# A nanobody against primosomal replication protein N

The surface this nanobody covers on primosomal replication protein N, from Alcanivoracaceae, consists of two short strands, the turn between them and a neighbouring helical stretch. Every structure and outcome here is computed, and no binding has been measured.

Target sequence: MSTQQNCCVLTGQIAEIEPVRYTPAGVPRLRVWLEHRSRQEEAGTPREVHARLAVILAGTLTDSASGLNVGDQVRVEGFISRAGLKGDAKDRLQLHAQSLSRLD

Starting nanobody: QVQLQESGGGLVQAGGSLRLSCVASGRIDDSYSMVWFRQAPGKERKFVAAIRRGKTYYAESVKGRFTISRDNAKNTVHLQMNSLKPEDTAVYYCHSYDLSTETSYWGKGTQVTVSS

Computed backbone of the complex, before any changes:
């Protein structure tokens, strides 16, 4: 029967780019910190929104990101997952990128 | 298709050095990352070092002691291991990741044993 959906689109400024790491299976991964600021409406009321979120790039996407710098504006599309299984990480969310593009 | 062959493993006393080599079949261009992993008995395979697009990366446990390098003319990647410790004892695997096809290639491994 129907599976749950998980799709997230976020734009923001790159605040930090961590060094590439490799999973035990040999897949490259990058963790990038994205800072988002926007104005949104919530129950008819304007709200300033600030968010800082880890974005996970894997595989080929890590090479596509090689030209990115701190301060770049980007659009990320992907899915939300927990940062880890235990401790504070189980309550933190991160965005796993399926695509990433620079906004210029 | 890429085939990888490691060499240079062996038995060495603590404080000693070894140089591992990994020869790849065919030419490996910049679309490949080349990685060394190691696996101690009963443990998960762990990242050691990588070279990718001219940049090098190291696990914290080996920084300052190990140096990865690449000789594109010989299609070979090296791992210079200095100041070896007993905890460096493991099978060392060469790994290549083709960024264009998202395909992993693994060597058969070479044993490194560091005695106290």
């Amino acid at each position: 029967m129907s599976t749950q959906q998980n799709c997230c689109v976020l734009t923001g400024q790159i605040a930090e780019i961590e060094p590439v790491r490799y999973t035990p299976a040999g897949v490259p991964r990058l963790r990038v910190w994205l800072e988002h600021r926007s104005r949104q409406e919530e129950a008819g009321t304007p709200r300033e929104v600030h968010a800082r979120l880890a974005v996970i790039l894997a595989g080929t996407l890590t090479d596509s990101a090689s030209g990115l710098n701190v301060g770049d504006q980007v659009r990320v599309e992907g899915f939300i997952s927990r940062a880890g299984l235990k401790g504070d990480a189980k309550d933190r969310l991160q965005l796993h990128a399926q695509s990433l593009s620079r906004l210029d | 298709q890429v085939q990888l062959q490691e060499s240079g493993g062996g038995l060495v006393q603590a404080g000693g050095s070894l140089r591992l080599s990994c020869v790849a079949s065919g030419r490996i261009d910049d679309s490949y990352s080349m990685v060394w992993f190691r696996q101690a008995p009963g443990k998960e395979r762990k990242f050691v070092a990588a070279i990718r697009r001219g940049k090098t990366y190291y696990a914290e446990s080996v920084k300052g002691r190990f140096t990865i390098s690449r000789d594109n003319a010989k299609n070979t990647v090296h791992l210079q291991m200095n100041s070896l410790k007993p905890e460096d004892t493991a099978v060392y695997y060469c790994h290549s990741y083709d960024l264009s096809t998202e395909t992993s290639y693994w060597g058969k491994g070479t044993q490194v044993t560091v005695s106290s």

Residues are numbered sequentially along each chain, without an antibody numbering scheme. In the starting model, the binder's Ser33, Val35, Phe37, Phe47 and Ala50 surround the target's Tyr22. The binder's CDR2 loop reaches the helix at the target's Thr62 and Asp63, while CDR3 runs from the target's Gly26 past Pro28 to Thr60 and Asp63.

Each step makes one or more replacements in the binder and is compared with the baseline, the best design up to that point.

## CDR2, CDR3 and the target's helix

Step 1. What happens on changing arginine 52 to tyrosine and tyrosine 57 to asparagine in CDR2, with histidine 95 to tryptophan and leucine 99 to serine in CDR3?

Result: The variant ranks far worse and has no reliable pose. In the baseline, Arg52 hydrogen-bonds to the target's Thr62 and forms a salt bridge with Asp63. The binder's Tyr57 lies against the target's Pro19 and Val20, His95 against Gly26, and Leu99 against Asp63. With all four changed, no single cause can be identified.

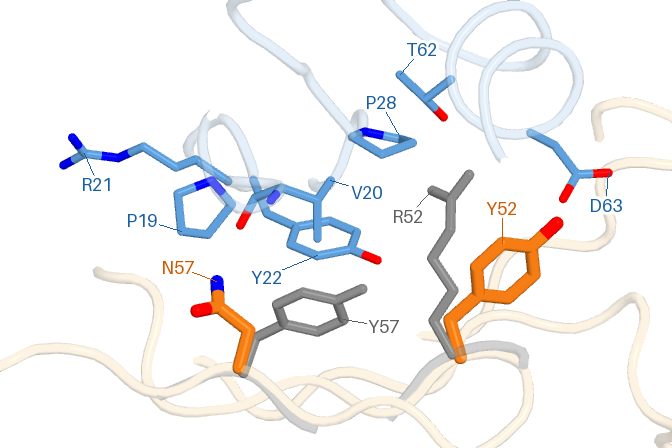
Arginine 52 to tyrosine and tyrosine 57 to asparagine, overlaid on the earlier pose near the target's Val20, Thr62 and Asp63, with old side chains gray, new ones orange and target residues blue. Only one of the repeated predictions is pictured each time, with dashes for its possible hydrogen bonds; a bond that most other predictions lack is treated as absent in the text.

Step 2. How does arginine 52 to isoleucine fare alone?

Result: It comes out far behind in the prediction, again without a trustworthy pose. Isoleucine cannot supply the arginine's hydrogen bonds to the target's Thr62 or its charge opposite Asp63. This baseline may depend on those bonds, or the position may take a beta-branched side chain poorly.

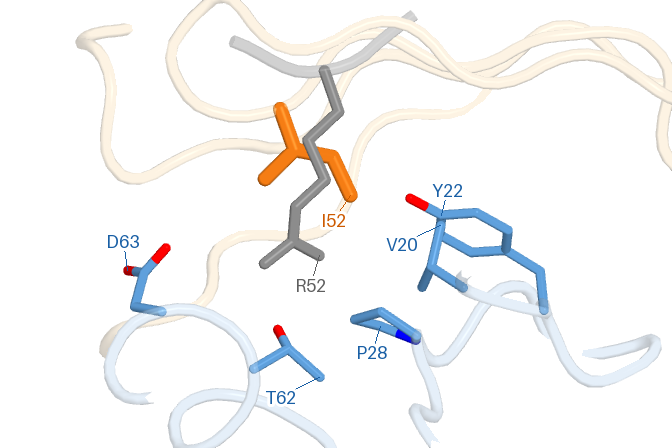
Arginine 52 to isoleucine, near the target's Tyr22, Thr62 and Asp63.

Step 3. What does leucine 99 to phenylalanine do in CDR3?

Result: The modelled interaction gets much stronger, and this design becomes the baseline. Leu99 rested on the target's Asp63 and made a backbone hydrogen bond to Thr60. Phe99 gives up that bond but spans Asp63 and Pro28, and the favorable stacking of aromatic rings on proline plausibly explains the gain. Elsewhere, the binder's Glu44 meets the target's Pro24, His95 gains a hydrogen bond to the Gly26 backbone, and Arg52 lets go of Thr62.

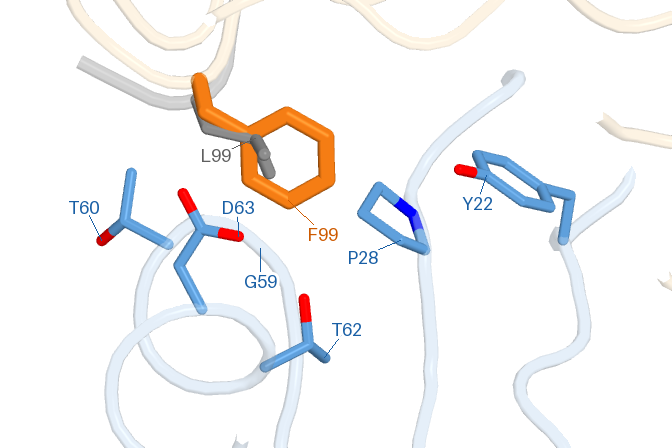
Leucine 99 to phenylalanine, with the target's Pro28, Thr60 and Asp63.

## The three loops along the strands and helix

Step 4. What follows from aspartate 29 to serine and serine 31 to aspartate in CDR1, glycine 54 to glutamate in CDR2, and serine 104 to lysine in CDR3?

Result: The set ranks far worse, and the model cannot place the binder with confidence. The first three positions have no steady contact in the baseline, and Ser104 only grazes the target's Ala25 and Gly26. Lost contacts therefore explain little, though a change in loop shape or charge might.

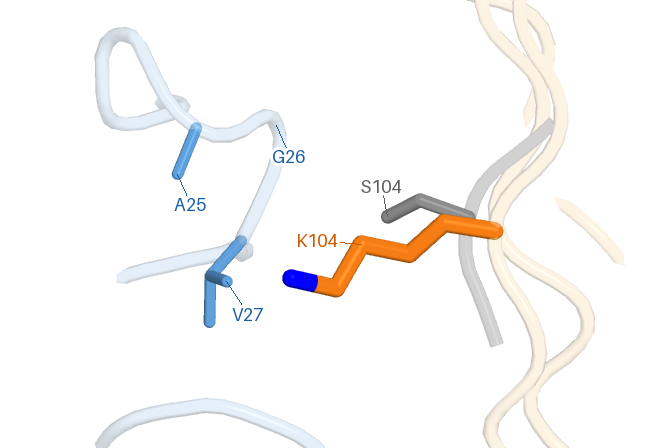
Serine 104 to lysine, overlaid on the earlier pose beside the target's Ala25, Gly26 and Val27.

Step 5. How does tyrosine 57 to asparagine do by itself?

Result: The ranking is about the same, so the baseline keeps its tyrosine. The ring sits against the target's Val20, whereas the smaller asparagine just brushes Pro19 and Val20. That packing appears to contribute little.

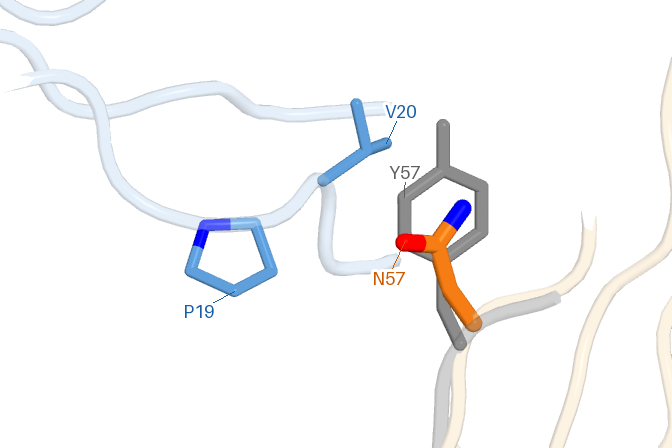
Tyrosine 57 to asparagine, next to the target's Pro19 and Val20.

Step 6. What comes of combining alanine 50 to tryptophan, arginine 53 to leucine, phenylalanine 99 to tyrosine and glutamate 102 to histidine?

Result: This design falls far behind in the prediction, with no dependable pose. Tryptophan may crowd the target's Tyr22 where the small Ala50 fits, and leucine cannot keep Arg53's salt bridge to the target's Asp63. The ring on the target's Pro28 also gains a hydroxyl, and Glu102, which hydrogen-bonds to the target's Thr60, is gone. Any of these could matter.

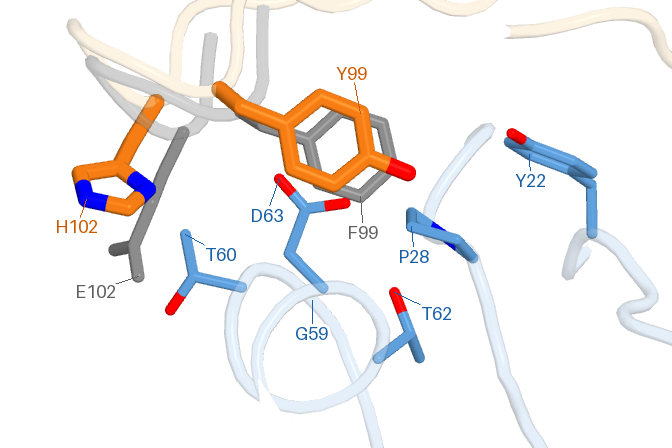
Phenylalanine 99 to tyrosine and glutamate 102 to histidine, overlaid on the earlier pose near the target's Pro28, Thr60 and Asp63.

Step 7. What about serine 33 to asparagine, arginine 53 to serine, tyrosine 97 to valine and phenylalanine 99 to leucine?

Result: Together they rank far worse, and the pose is uncertain. Both binder rings that cover the target's Pro28 are removed, along with the charge facing Asp63, and the hydrogen-bond partner of the target's Tyr22 changes. Step 3 suggests that returning to Leu99 accounts for some of the loss.

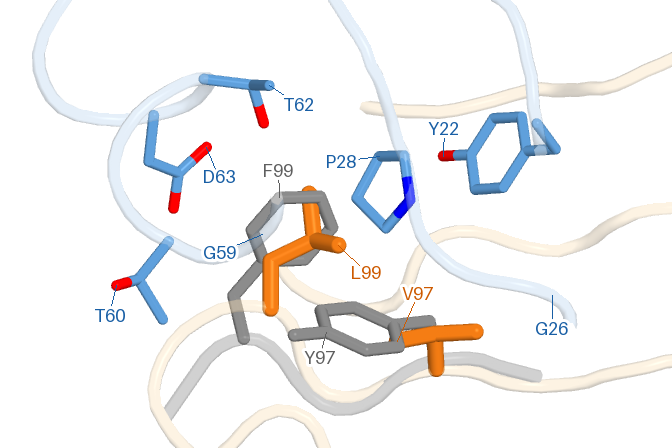
Phenylalanine 99 to leucine and tyrosine 97 to valine, overlaid on the earlier pose around the target's Gly26, Pro28 and Asp63.

Step 8. Where does tyrosine 32 to phenylalanine, in CDR1, leave the design?

Result: It draws level with the baseline and is not kept. Neither ring touches the target steadily, so the missing hydroxyl has no evident partner to lose there.

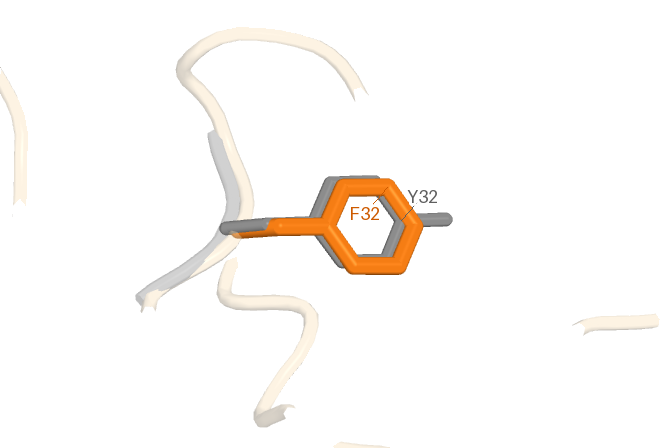
Tyrosine 32 to phenylalanine, with no target residue close enough to be drawn.

Step 9. What is the effect of tyrosine 97 to threonine in CDR3?

Result: The modelled interaction gets much weaker, and no convincing pose emerges. In the baseline, Tyr97 lies against the target's Pro28. Threonine is short and polar, and probably cannot cover the proline as a broad ring does.

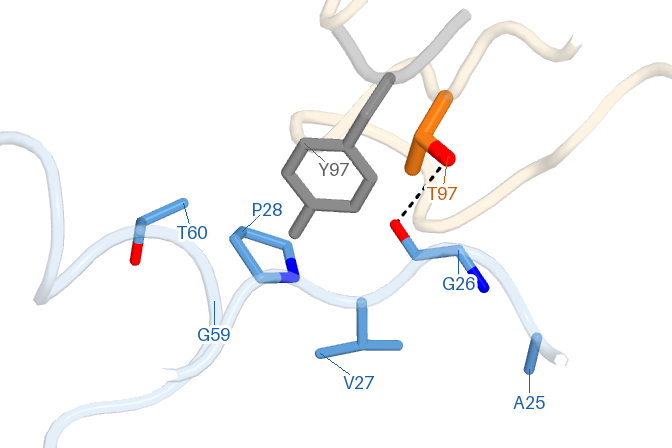
Tyrosine 97 to threonine, near the target's Val27, Pro28 and Gly59.

## The target's turn and the binder's outer loops

Step 10. How does the design respond to arginine 52 to leucine and tyrosine 57 to asparagine, with threonine 103 to lysine and serine 104 to arginine?

Result: It comes out ahead in the prediction, and all four replacements enter the baseline. Where Ser104 hardly reached the target, Arg104 hydrogen-bonds to the backbone of the target's Ala25 and lies along Val27. Asn57 rests on the target's Val20, and position 103 has no steady contact before or after. Leu52 gives up the salt bridge and only skims the target's Asp63, while the binder's Ser33 loses its packing on Tyr22.

The contacts point toward Arg104, but this step cannot apportion credit. It does show that Arg52 is replaceable here, unlike in step 2, perhaps because its bonds to the target's Thr62 are already gone or because leucine fits better than isoleucine.

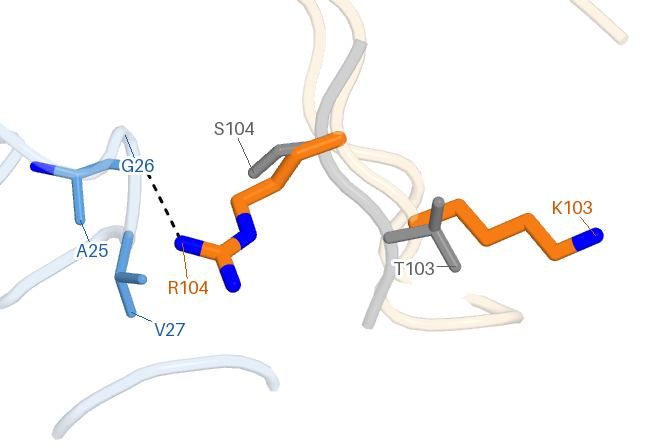
Serine 104 to arginine and threonine 103 to lysine, beside the target's Ala25, Gly26 and Val27.

Step 11. What does aspartate 29 to serine do alone in CDR1?

Result: The ranking is essentially unchanged, and Asp29 stays. Neither side chain has a lasting contact with the target. This hints that the loss in step 4 comes from the other replacements, although the baseline differs.

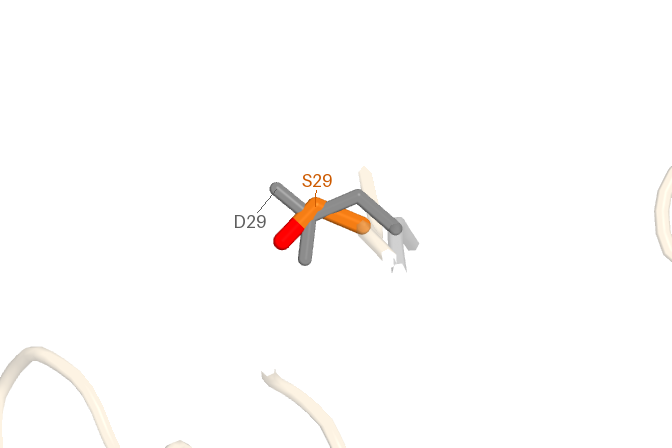
Aspartate 29 to serine, with no target residue near enough to be drawn.

Step 12. What happens with serine 33 to threonine, asparagine 57 to glycine, tyrosine 97 to asparagine and arginine 104 to aspartate?

Result: The variant ranks far worse and settles into no reliable pose. It loses the ring against the target's Pro28 and Gly59 and the side chain on Val20, and it adds a methyl beside Tyr22. Aspartate also cannot donate the hydrogen bond that Arg104 makes at the target's Ala25. The loss at 97 echoes step 9, but the effects cannot be separated.

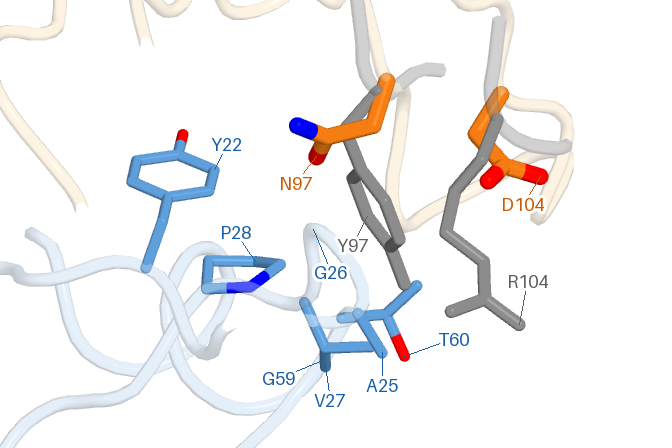
Tyrosine 97 to asparagine and arginine 104 to aspartate, overlaid on the earlier pose near the target's Ala25, Val27 and Pro28.

Step 13. How does tyrosine 58 to aspartate compare, in CDR2?

Result: It ranks about even, so Tyr58 remains. Both residues hydrogen-bond to the target's Arg21 through their own backbone, which probably explains why such different side chains serve equally well.

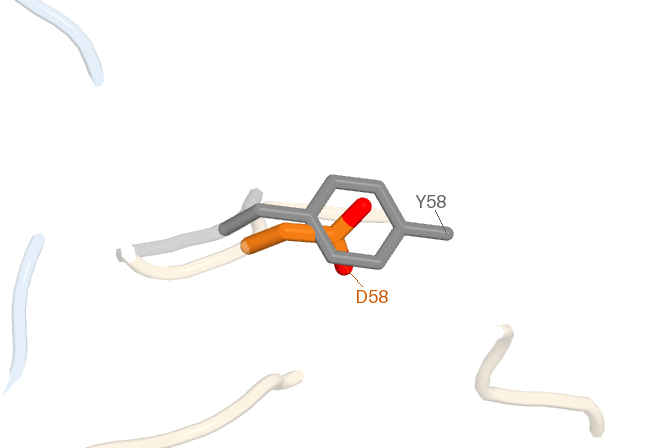
Tyrosine 58 to aspartate, shown without target residues because none is close enough to be drawn.

Step 14. What follows from arginine 104 to asparagine?

Result: The modelled interaction gets far weaker. Asn104 only brushes the target's Ala25, Gly26 and Val27, losing the arginine's hydrogen bond and packing. The binder's Phe37 also leaves the target's Thr23 and Pro24, and new packing by Ser33 on Tyr22 and Phe99 on Gly59 does not compensate. Arginine's reach and hydrogen-bonding tip seem to hold this turn, supporting a role for it in step 10.

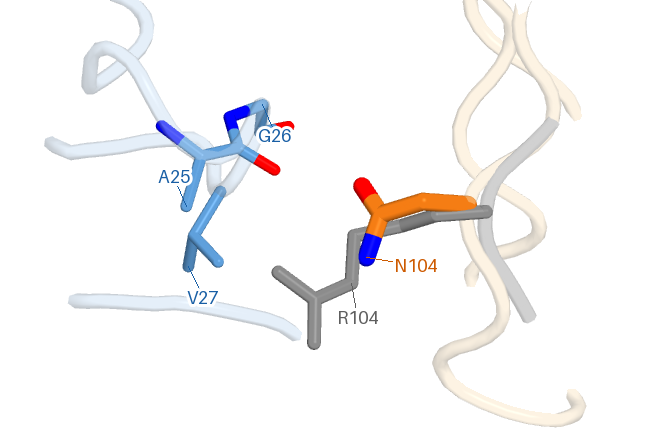
Arginine 104 to asparagine, beside the target's Ala25, Gly26 and Val27.

## Around the target's Pro28 and Tyr22

Step 15. What does phenylalanine 99 to valine do?

Result: Valine comes out far behind in the prediction. Phe99 covers the target's Pro28, Thr60 and Asp63, while Val99 reaches only Asp63. The binder's Asn57 gains contacts with the target's Val20 and Arg21, but Phe37 slips off Tyr22 and Thr23, and Glu44 off Pro24. Like leucine, valine is hydrophobic yet misses Pro28, so size and shape appear to matter.

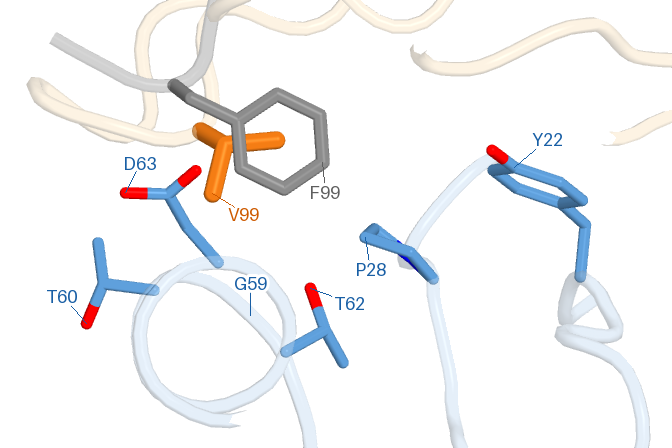
Phenylalanine 99 to valine, with the target's Pro28, Thr60 and Asp63.

Step 16. How do serine 33 to arginine, arginine 53 to glycine, tyrosine 97 to leucine and phenylalanine 99 to tyrosine fare together?

Result: They rank far worse, leaving the binder's placement in doubt. A long, charged side chain replaces the serine bonded to the target's Tyr22, glycine cannot pair with Asp63, and both rings on Pro28 are altered. As in step 6, Tyr99 arrives with other changes, so its own effect is unknown.

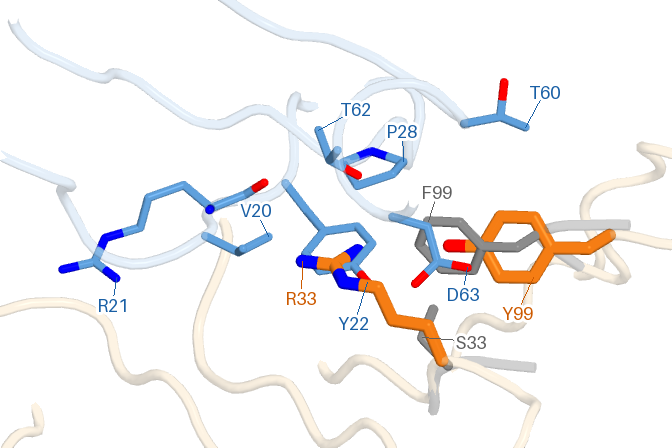
Phenylalanine 99 to tyrosine and serine 33 to arginine, overlaid on the earlier pose near the target's Tyr22, Pro28 and Asp63.

Step 17. What is the outcome of valine 35 to leucine in CDR1?

Result: The modelled interaction weakens greatly. Leu35 still touches the target's Tyr22, but the binder's Ser33 loses its hydrogen bond to that residue, Phe37 leaves the target's Thr23, and Arg45 loses its bond to the Pro24 backbone. New contacts from the binder's Asn57 and Trp106 fail to offset this. The longer side chain probably nudges Tyr22 out of a snug fit.

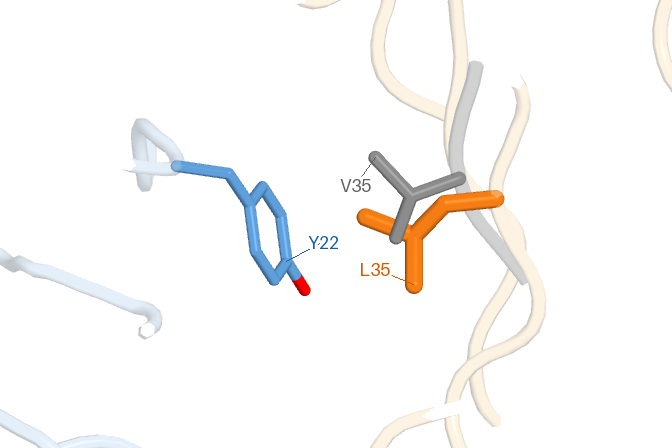
Valine 35 to leucine, against the target's Tyr22.

Step 18. What comes of serine 33 to phenylalanine, alanine 50 to tryptophan, asparagine 57 to phenylalanine and histidine 95 to serine?

Result: The combination ranks far worse, with no credible pose. Large rings replace two small residues lining the pocket for the target's Tyr22, and another replaces the asparagine on Val20. Serine also removes the histidine that hydrogen-bonds to the target's Gly26 backbone. Crowding is a reasonable guess, but no replacement is isolated.

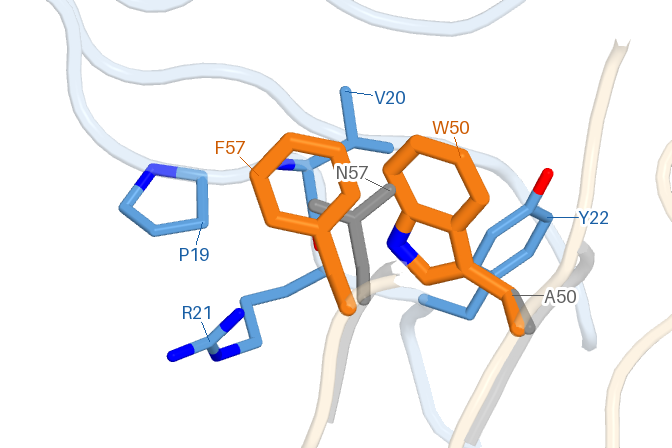
Asparagine 57 to phenylalanine and alanine 50 to tryptophan, overlaid on the earlier pose near the target's Val20, Arg21 and Tyr22.

## What this target wants from a binder

The best design overall comes from step 10 and carries Leu52, Asn57, Phe99, Lys103 and Arg104. It ranks far better than the start, and its predicted interface is moderately confident.

Final nanobody: QVQLQESGGGLVQAGGSLRLSCVASGRIDDSYSMVWFRQAPGKERKFVAAILRGKTNYAESVKGRFTISRDNAKNTVHLQMNSLKPEDTAVYYCHSYDFSTEKRYWGKGTQVTVSS

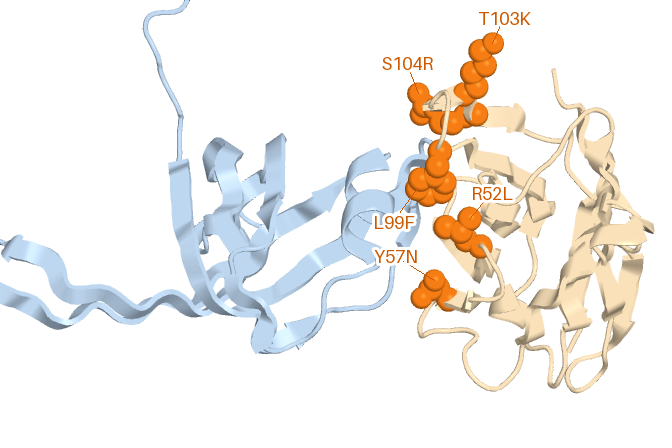
The whole final complex, with the target pale blue, the binder pale orange and side chains that differ from the start as orange spheres.

The predictions favor aromatic cover for the target's Pro28, supplied by the binder's Tyr97 and Phe99. At the target's Ala25 to Val27 turn, they favor arginine at binder position 104, long enough to pack while donating a hydrogen bond to the backbone. For the target's Tyr22, they favor a close-fitting pocket with valine at 35, completed by the binder's Ser33, Phe37, Phe47 and Ala50.

The best model also retains Arg53 opposite the target's Asp63, His95 at Gly26 and Glu102 at Thr60, though these residues, like Ser33 and Ala50, are only ever replaced in groups. Binder positions 29, 32, 57 and 58 tolerate the single replacements tried, while tolerance at 52 depends on the side chain or its surroundings.

The predictions argue against smaller side chains at 97, 99 and 104, and against extra bulk around the target's Tyr22, where even one added carbon at binder position 35 is costly.